# Shaping a minibinder for a bacterial MPN domain

The target is a bacterial MPN domain-containing protein: MNNKEISLPRKLTNQLLHLAQLSPDAEVCGLIGADNQGMPVSCYPVENSATTPENRFLLDASQQIEAMRQIRDKGETLFAIYHSHPHSPAQPSPTDIKEASYPDALHLIISLNTKGVLELRGFKIAGQSAEEVELNLIEA

The starting binder is a 67-residue minibinder: QEYPLYRPYILRKGKQRIFFLNDGYVEIPEKYGEKVLEVINKIYEKDKNKILTKKEVEKILEEIKKQ

Backbone model:
């Protein structure tokens, strides 16, 4: 149980990193759906409607509702919520922890601020705390 | 590929940093992790459009190990 890895397909991970790289000065965000076997398979980008998108994110309400509808209609489940940190490490901020609304979902954070490389980390956020989970890439 | 990487990315796994590139990955022991990042950062300071390869990162690691 402790230190259990969460597997992500390489292609889906590359999609997230690609989207984050296209927005070097503003946070991107969205949802990840899993298939009926629990494999994350779908990325649903959602507009960041925060007033200060350089260091905050707010999922656009109508697009968030539409993404959840698509997840339901495809028979998927919510696997993860993701967002990027253009100018900070891949760790949840105090605001990220305080405002987390998906306690059962994995939270994926992509940092563009790691000395010329990208970093991806995953967390379970519940009850005003965050616990990091180890990520493993698979070629599925 | 559909989603090319413009920069390497890393995952932390045990006592290693796994550097992923378009053509593969390099497992780098944590004790060399920051030094490898410093070299990579200097490369990108000179050429922001550089696309690093697996072999280039392997050479960086081997040079650091010689020090």
């Amino acid at each position: 149980m402790n230190n259990k890895e969460i597997s992500l397909p390489r292609k889906l991970t590359n999609q997230l990193l690609h989207l984050a790289q296209l927005s070097p000065d503003a946070e991107v965000c969205g949802l990840i759906g899993a298939d009926n076997q629990g494999m994350p398979v779908s990325c649903y980008p959602v507009e960041n409607s925060a007033t200060t998108p350089e260091n905050r994110f707010l999922l656009d309400a109508s697009q968030q509702i539409e993404a959840m509808r698509q997840i339901r209609d495809k028979g998927e489940t919510l696997f993860a919520i993701y967002h990027s940190h253009p100018h900070s490490p891949a760790q949840p901020s105090p605001t990220d922890i305080k405002e987390a609304s998906y306690p059962d979902a994995l939270h994926l954070i992509i940092s563009l601020n790691t000395k010329g490389v990208l970093e991806l980390r995953g967390f379970k956020i519940a009850g005003q705390s965050a616990e990091e989970v180890e990520l493993n890439l698979i070629e599925a | 590929q559909e989603y090319p990487l413009y920069r390497p990315y890393i995952l932390r796994k045990g006592k290693q940093r796994i550097f992923f590139l378009n053509d593969g990955y390099v497992e780098i022991p944590e004790k060399y992790g920051e030094k490898v990042l410093e070299v990579i950062n200097k490369i990108y300071e000179k050429d922001k459009n550089k696309i690093l390869t697996k072999k280039e990162v392997e050479k960086i690691l081997e040079e650091i190990k010689k020090q």

All structures here, and all verdicts on whether binding rises, falls or holds, are computed rather than measured.

## The binder's N-terminal loop and strands

The first step makes two binder changes, Tyr3Asn and Arg7Gln. Tyr3 lies against the target's Lys11, Asn14, Gln15 and His18, while Arg7 hydrogen-bonds to the target's Gly116 backbone. The variant is predicted to bind worse. Asn3 reaches only target His18 and Gln7 loses the hydrogen bond, so either loss could be responsible.

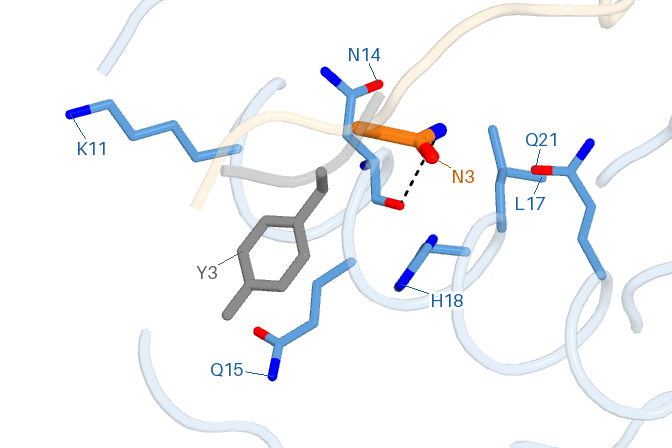
Tyr3Asn, with the old side chain gray, the new one orange and target residues, including Gln15 and His18, blue. Dashes in these pictures mark polar contacts in a single prediction; some don't hold up in repeat predictions, and the text doesn't count them.

Next come Leu5Ser and Lys13His. Leu5 touches target Asn14, and Lys13 forms a salt bridge with target Glu5 and a hydrogen bond with target Asn136. Modelled binding drops far below the baseline, which is still the starting design. Ser5 finds no stable partner, and His13 trades the salt bridge for a hydrogen bond, plausibly loosening two separate sites.

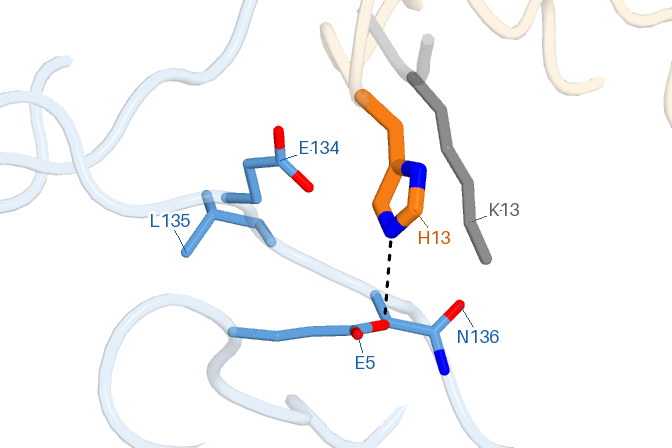
Lys13His beside the target's Glu5, Glu134 and Asn136.

Tyr3Arg and Phe20Asp replace two rings, one along the target's helix and one against its Arg10 and Leu137. Predicted affinity is much lower. No reliable bound arrangement emerges, so contacts cannot explain the result, though a charge beside that leucine may be costly.

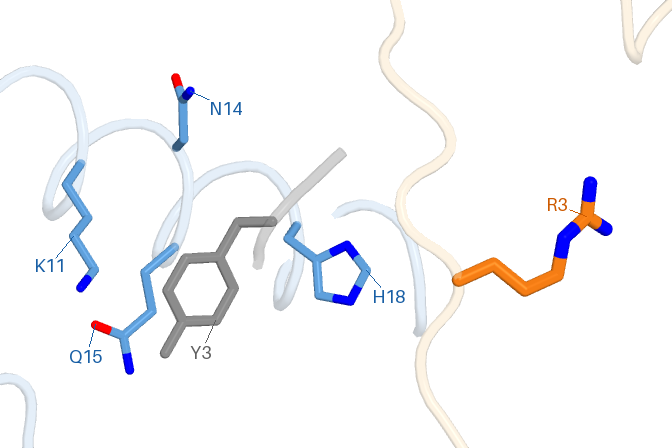
Tyr3Arg laid onto the earlier pose, near target Lys11, Asn14, Gln15 and His18.

The next step pairs Tyr6Gln with Tyr9Phe. Tyr6 contacts the target's His18 and Gln21, while Tyr9 sits among its Thr13, Leu17, Leu118 and Leu137 and hydrogen-bonds to its Asn14. This variant is predicted to bind better and becomes the baseline. Phe9 keeps the packing without the hydrogen bond, and Gln6 only grazes target Gln21. The largely nonpolar pocket may prefer a ring with no hydroxyl, but neither change is tested alone.

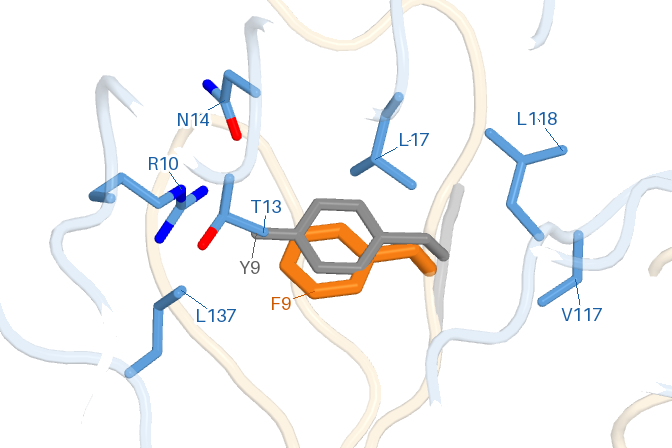
Tyr9Phe among the target's Thr13, Leu17, Leu118 and Leu137.

Leu5Pro replaces the leucine at target Asn14, while Gln6Tyr and Phe9Tyr restore the tyrosines near target Gln21 and in the pocket. Computed binding moves down. Tyr9 regains its hydrogen bond, but Pro5 and Tyr6 only skim the target's helix. The hydroxyl may be unhelpful, or proline may constrain the loop awkwardly.

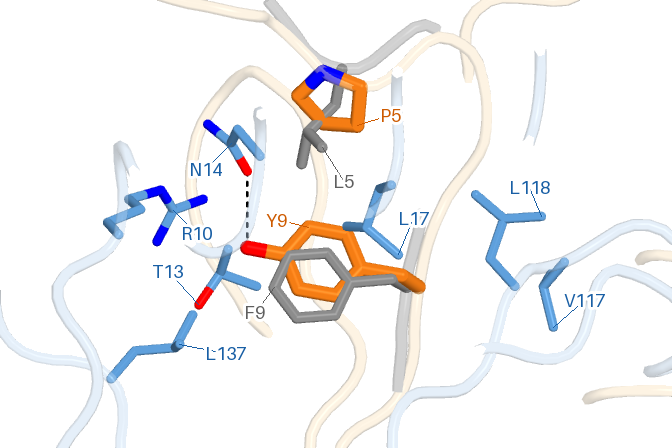
Phe9Tyr and Leu5Pro near the target's Asn14, Leu17 and Leu118.

## The strand pairing and its neighbors

Arg7Phe, Ile10Lys and Asn41Arg come together. Arg7 now only brushes target Gln21 and Gly116, Ile10 rests on target Val117 and Glu119, and Asn41 meets target Lys115. Expected affinity is far below the baseline's. Phe7 reaches target Gly116 and Leu118, but position 10 loses its backbone hydrogen bond to target Leu120. Arg41 hardly meets target Lys115, perhaps because like charges repel.

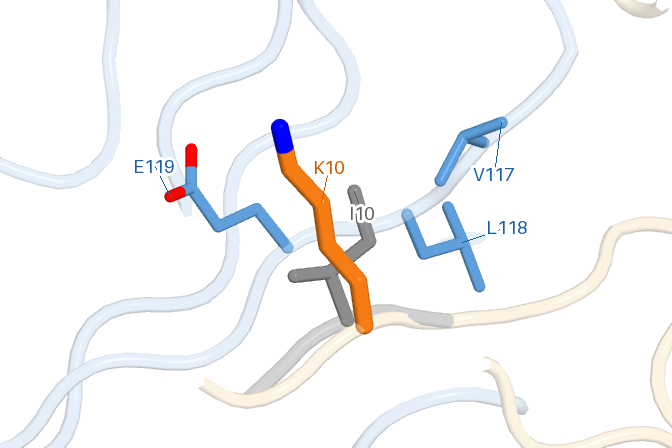
Ile10Lys beside the target's Val117, Leu118 and Glu119.

Phe9Glu, Leu11Asp and Lys13Glu make the binder's first strand acidic. They replace the pocket ring, a leucine against target Leu120, Leu135 and Asn136, and the partner of target Glu5. The prediction is much worse binding, with no convincing complex. Burying carboxylates among leucines is probably expensive, and Glu13 would face another acid.

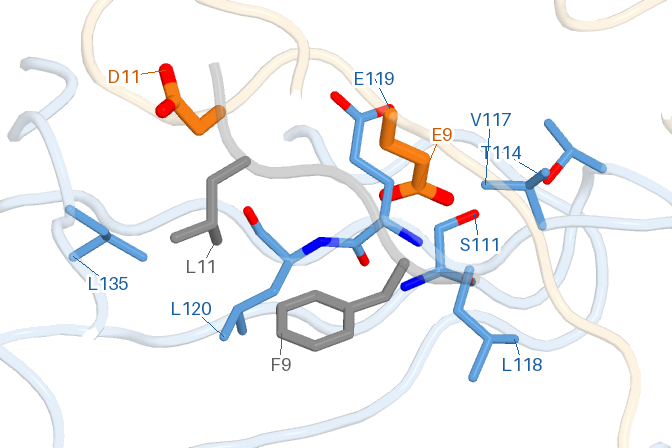
Phe9Glu and Leu11Asp laid onto the earlier pose, with target Leu118, Leu120 and Leu135.

Tyr3Ser and Leu11Lys alter the ring on the target's helix and the leucine beside target Leu120 and Leu135. Modelled binding falls sharply. Again the binder cannot be placed with confidence. Both charged replacements at position 11 share this result, suggesting a need for a nonpolar side chain, although neither comes alone.

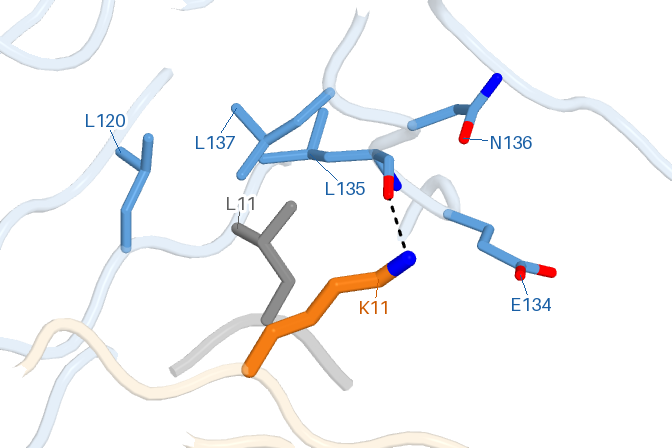
Leu11Lys with the target's Leu120, Leu135 and Leu137.

Arg7His and Pro8Phe change the lightly engaged arginine and the proline resting on target Val117. Predicted affinity is far lower. His7 contacts target Asn14, which binder Tyr3 lets go, while Phe8 keeps the proline's contacts. Losing proline's rigidity may matter, but the contacts do not clearly explain so large a drop.

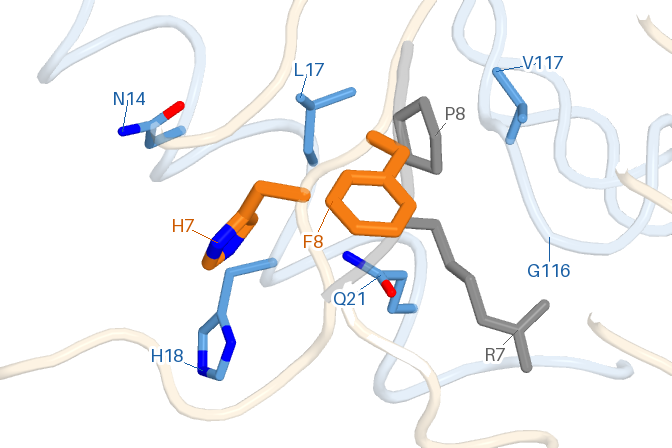
Arg7His and Pro8Phe near target Asn14 and Val117, with the old binder laid onto the new pose.

Arg7Phe and Ile10Lys return, at the sites by target Gly116 and Val117, this time leaving Asn41 alone. The variant is predicted to bind worse, though less severely than with Asn41Arg, which suggests that arginine adds its own penalty. Phe7 again meets target Gly116 and Leu118, and Lys10 keeps the backbone pairing. Binder Pro8 slips off target Val117, a possible source of the loss.

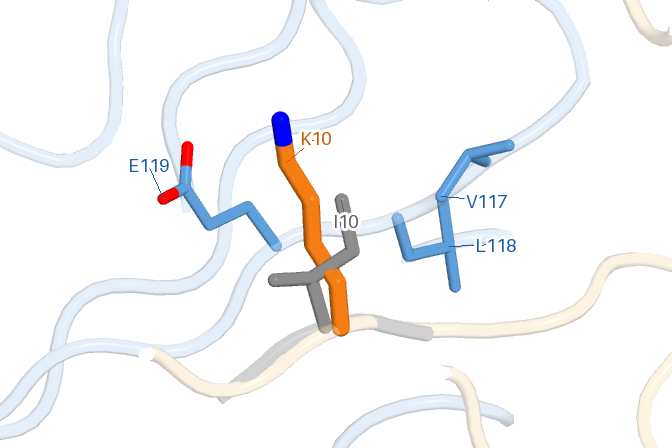
Ile10Lys alongside target Val117, Leu118 and Glu119.

Tyr3Arg, Phe9Ile and Ile10Leu change the residues on the target's helix, in its pocket and over its Val117. Computed binding stays about level, and the baseline is kept. Arg3 has no lasting contact, Ile9 still reaches target Leu17 and Leu137, and Leu10 preserves the pairing. The strand seems to tolerate nonpolar swaps, and Phe20Asp now looks the likelier culprit in the earlier Tyr3Arg step.

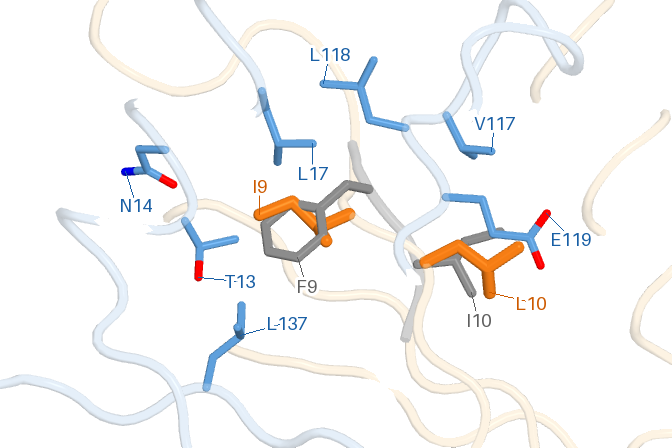
Phe9Ile and Ile10Leu near the target's Leu17, Val117 and Leu137.

## The target's Gly116 loop and leucine patch

The next step combines Arg7Trp, Pro8Gln and Asn22Ile. Arg7 skims target Gln21 and Gly116, Pro8 covers target Val117, and Asn22 grazes target Arg10. Expected affinity is higher, so all three are carried forward. Gln8 hydrogen-bonds to the target's Gly116 backbone, which may help. Trp7 only brushes target Arg10 and Ile22 has no regular partner, leaving the source of the gain unclear.

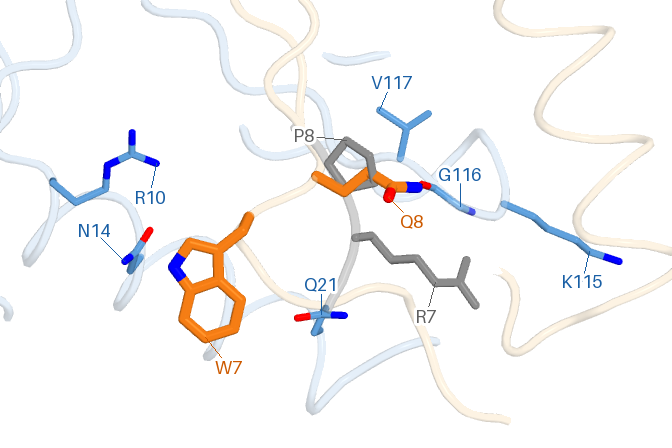
Pro8Gln and Arg7Trp near the target's Arg10, Gly116 and Val117.

Gln8Pro gives up that hydrogen bond, while Leu11Phe enlarges the residue against target Leu120 and Leu135. This variant is predicted to bind far better and becomes the baseline. Phe11 keeps both partners and adds target Thr13, Asn136 and Leu137. Pro8 returns to target Val117, and Trp7 now lies along target Lys115 through Leu118. The phenyl ring probably fills the patch more fully while proline sets the loop's shape, though their contributions cannot be separated.

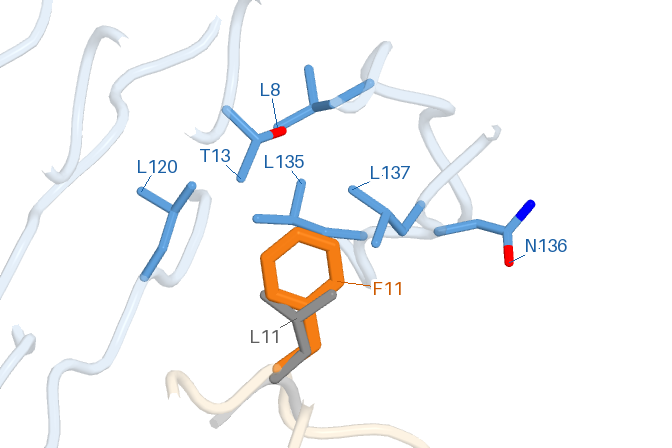
Leu11Phe among the target's Thr13, Leu120, Leu135 and Leu137.

Tyr3Ser and Trp7Tyr shrink the side chains on the target's helix and its Gly116 loop. Modelled binding moves steeply down. Ser3 keeps a foothold at target Asn14 and His18, Tyr7 turns to hydrogen-bond with target Arg10, and binder Leu5 leaves the helix. Since an earlier variant tolerates losing Tyr3, the missing tryptophan may matter more.

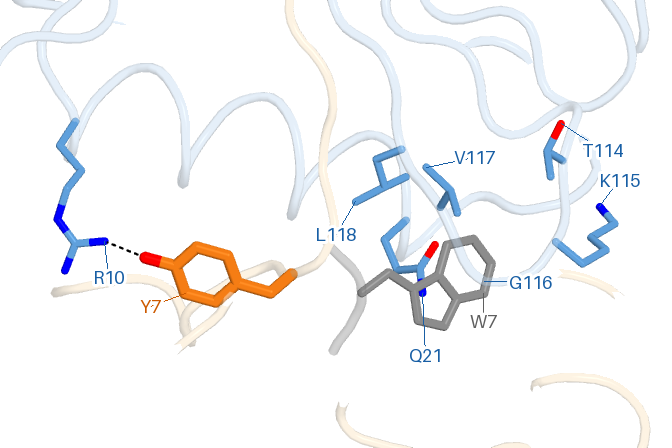
Trp7Tyr with target Arg10 and the stretch from Thr114 to Leu118.

## The edges of the interface and the binder's helix

Arg12Glu reverses the charge that pairs with target Glu119, and Asn41Arg replaces an amide bonded to the target's Lys115 backbone. Predicted affinity is much lower. Glu12 disengages and Arg41 scarcely reaches the lysine. Each new residue has a like-charged target neighbor, so repulsion may compound the lost bonds.

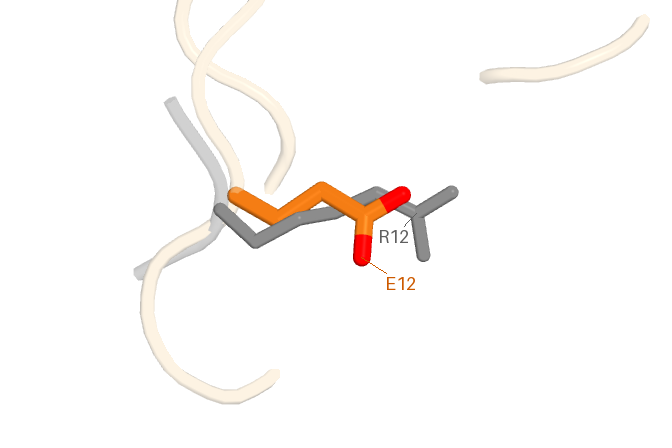
Arg12Glu with the old binder laid onto the new pose and no target residue close enough to draw.

Trp7Leu replaces the ring along the target's Gly116 loop, and Gly14Arg adds a side chain where the backbone bonds to target Glu134. The variant is expected to bind far worse. Arg14 keeps that bond, but Leu7 covers only target Gly116 and Leu118. Leucine may be too small for this surface, and glycine's flexibility may also be missed.

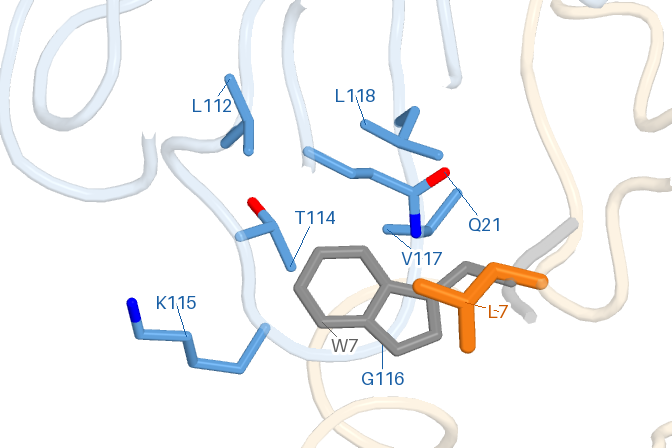
Trp7Leu beside the target's Lys115, Gly116, Val117 and Leu118.

Leu5Ile, Arg12Lys and Tyr44Ala follow. Leu5 touches target Asn14, Leu17 and His18, Arg12 pairs with target Glu119, and Tyr44 covers target Lys115 and Gly116. Computed binding drops a long way. The target's Asn14 loses its contact with position 5, and its Gly116 with position 44. Lys12 loses the salt bridge yet stays near the target's positive Arg121. These losses probably add up.

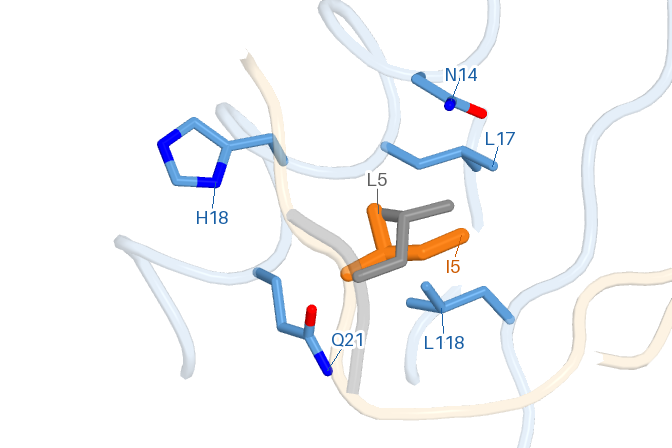
Leu5Ile near the target's Asn14, Leu17 and His18.

## What this target wants

The best design carries Tyr6Gln, Arg7Trp, Tyr9Phe, Leu11Phe and Asn22Ile. It is predicted to bind far better than the start, with a confidently modelled interface.

Its sequence is: QEYPLQWPFIFRKGKQRIFFLIDGYVEIPEKYGEKVLEVINKIYEKDKNKILTKKEVEKILEEIKKQ

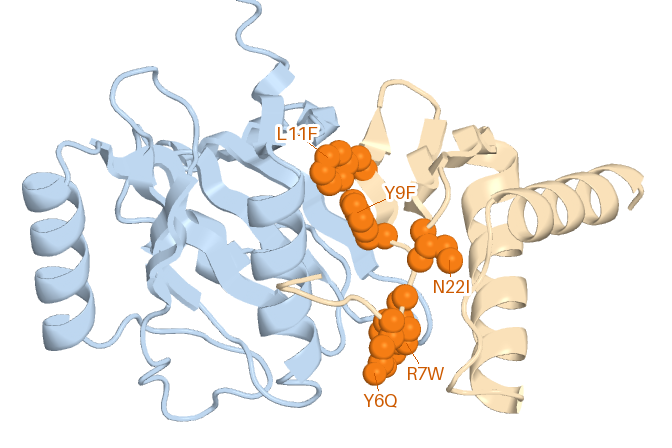
The final complex, with the target pale blue, the binder pale orange and side chains that differ from the start as orange spheres.

The predictions favor a binder whose backbone at positions 8 and 10 pairs with target Leu118 and Leu120, and whose side chains at 9 to 11 are nonpolar. Phenylalanines at 9 and 11 cover the target's leucine patch, although isoleucine at 9 and leucine at 10 appear tolerable together. Just before that strand, the favored pair is a broad Trp7 and a rigid Pro8 along the target's Gly116 loop, while Tyr3 and Leu5 lie on its helix.

At the edges, the predictions favor Arg12 and Lys13 opposite target Glu119 and Glu5, a neutral Asn41 and an aromatic Tyr44 by target Lys115, and Phe20 against target Leu137. They disfavor charges at binder positions 9 to 11 and 20, acids at 12 and 13, arginine at 41, and smaller replacements for Trp7. Because every step combines changes, these preferences are inferences about each position.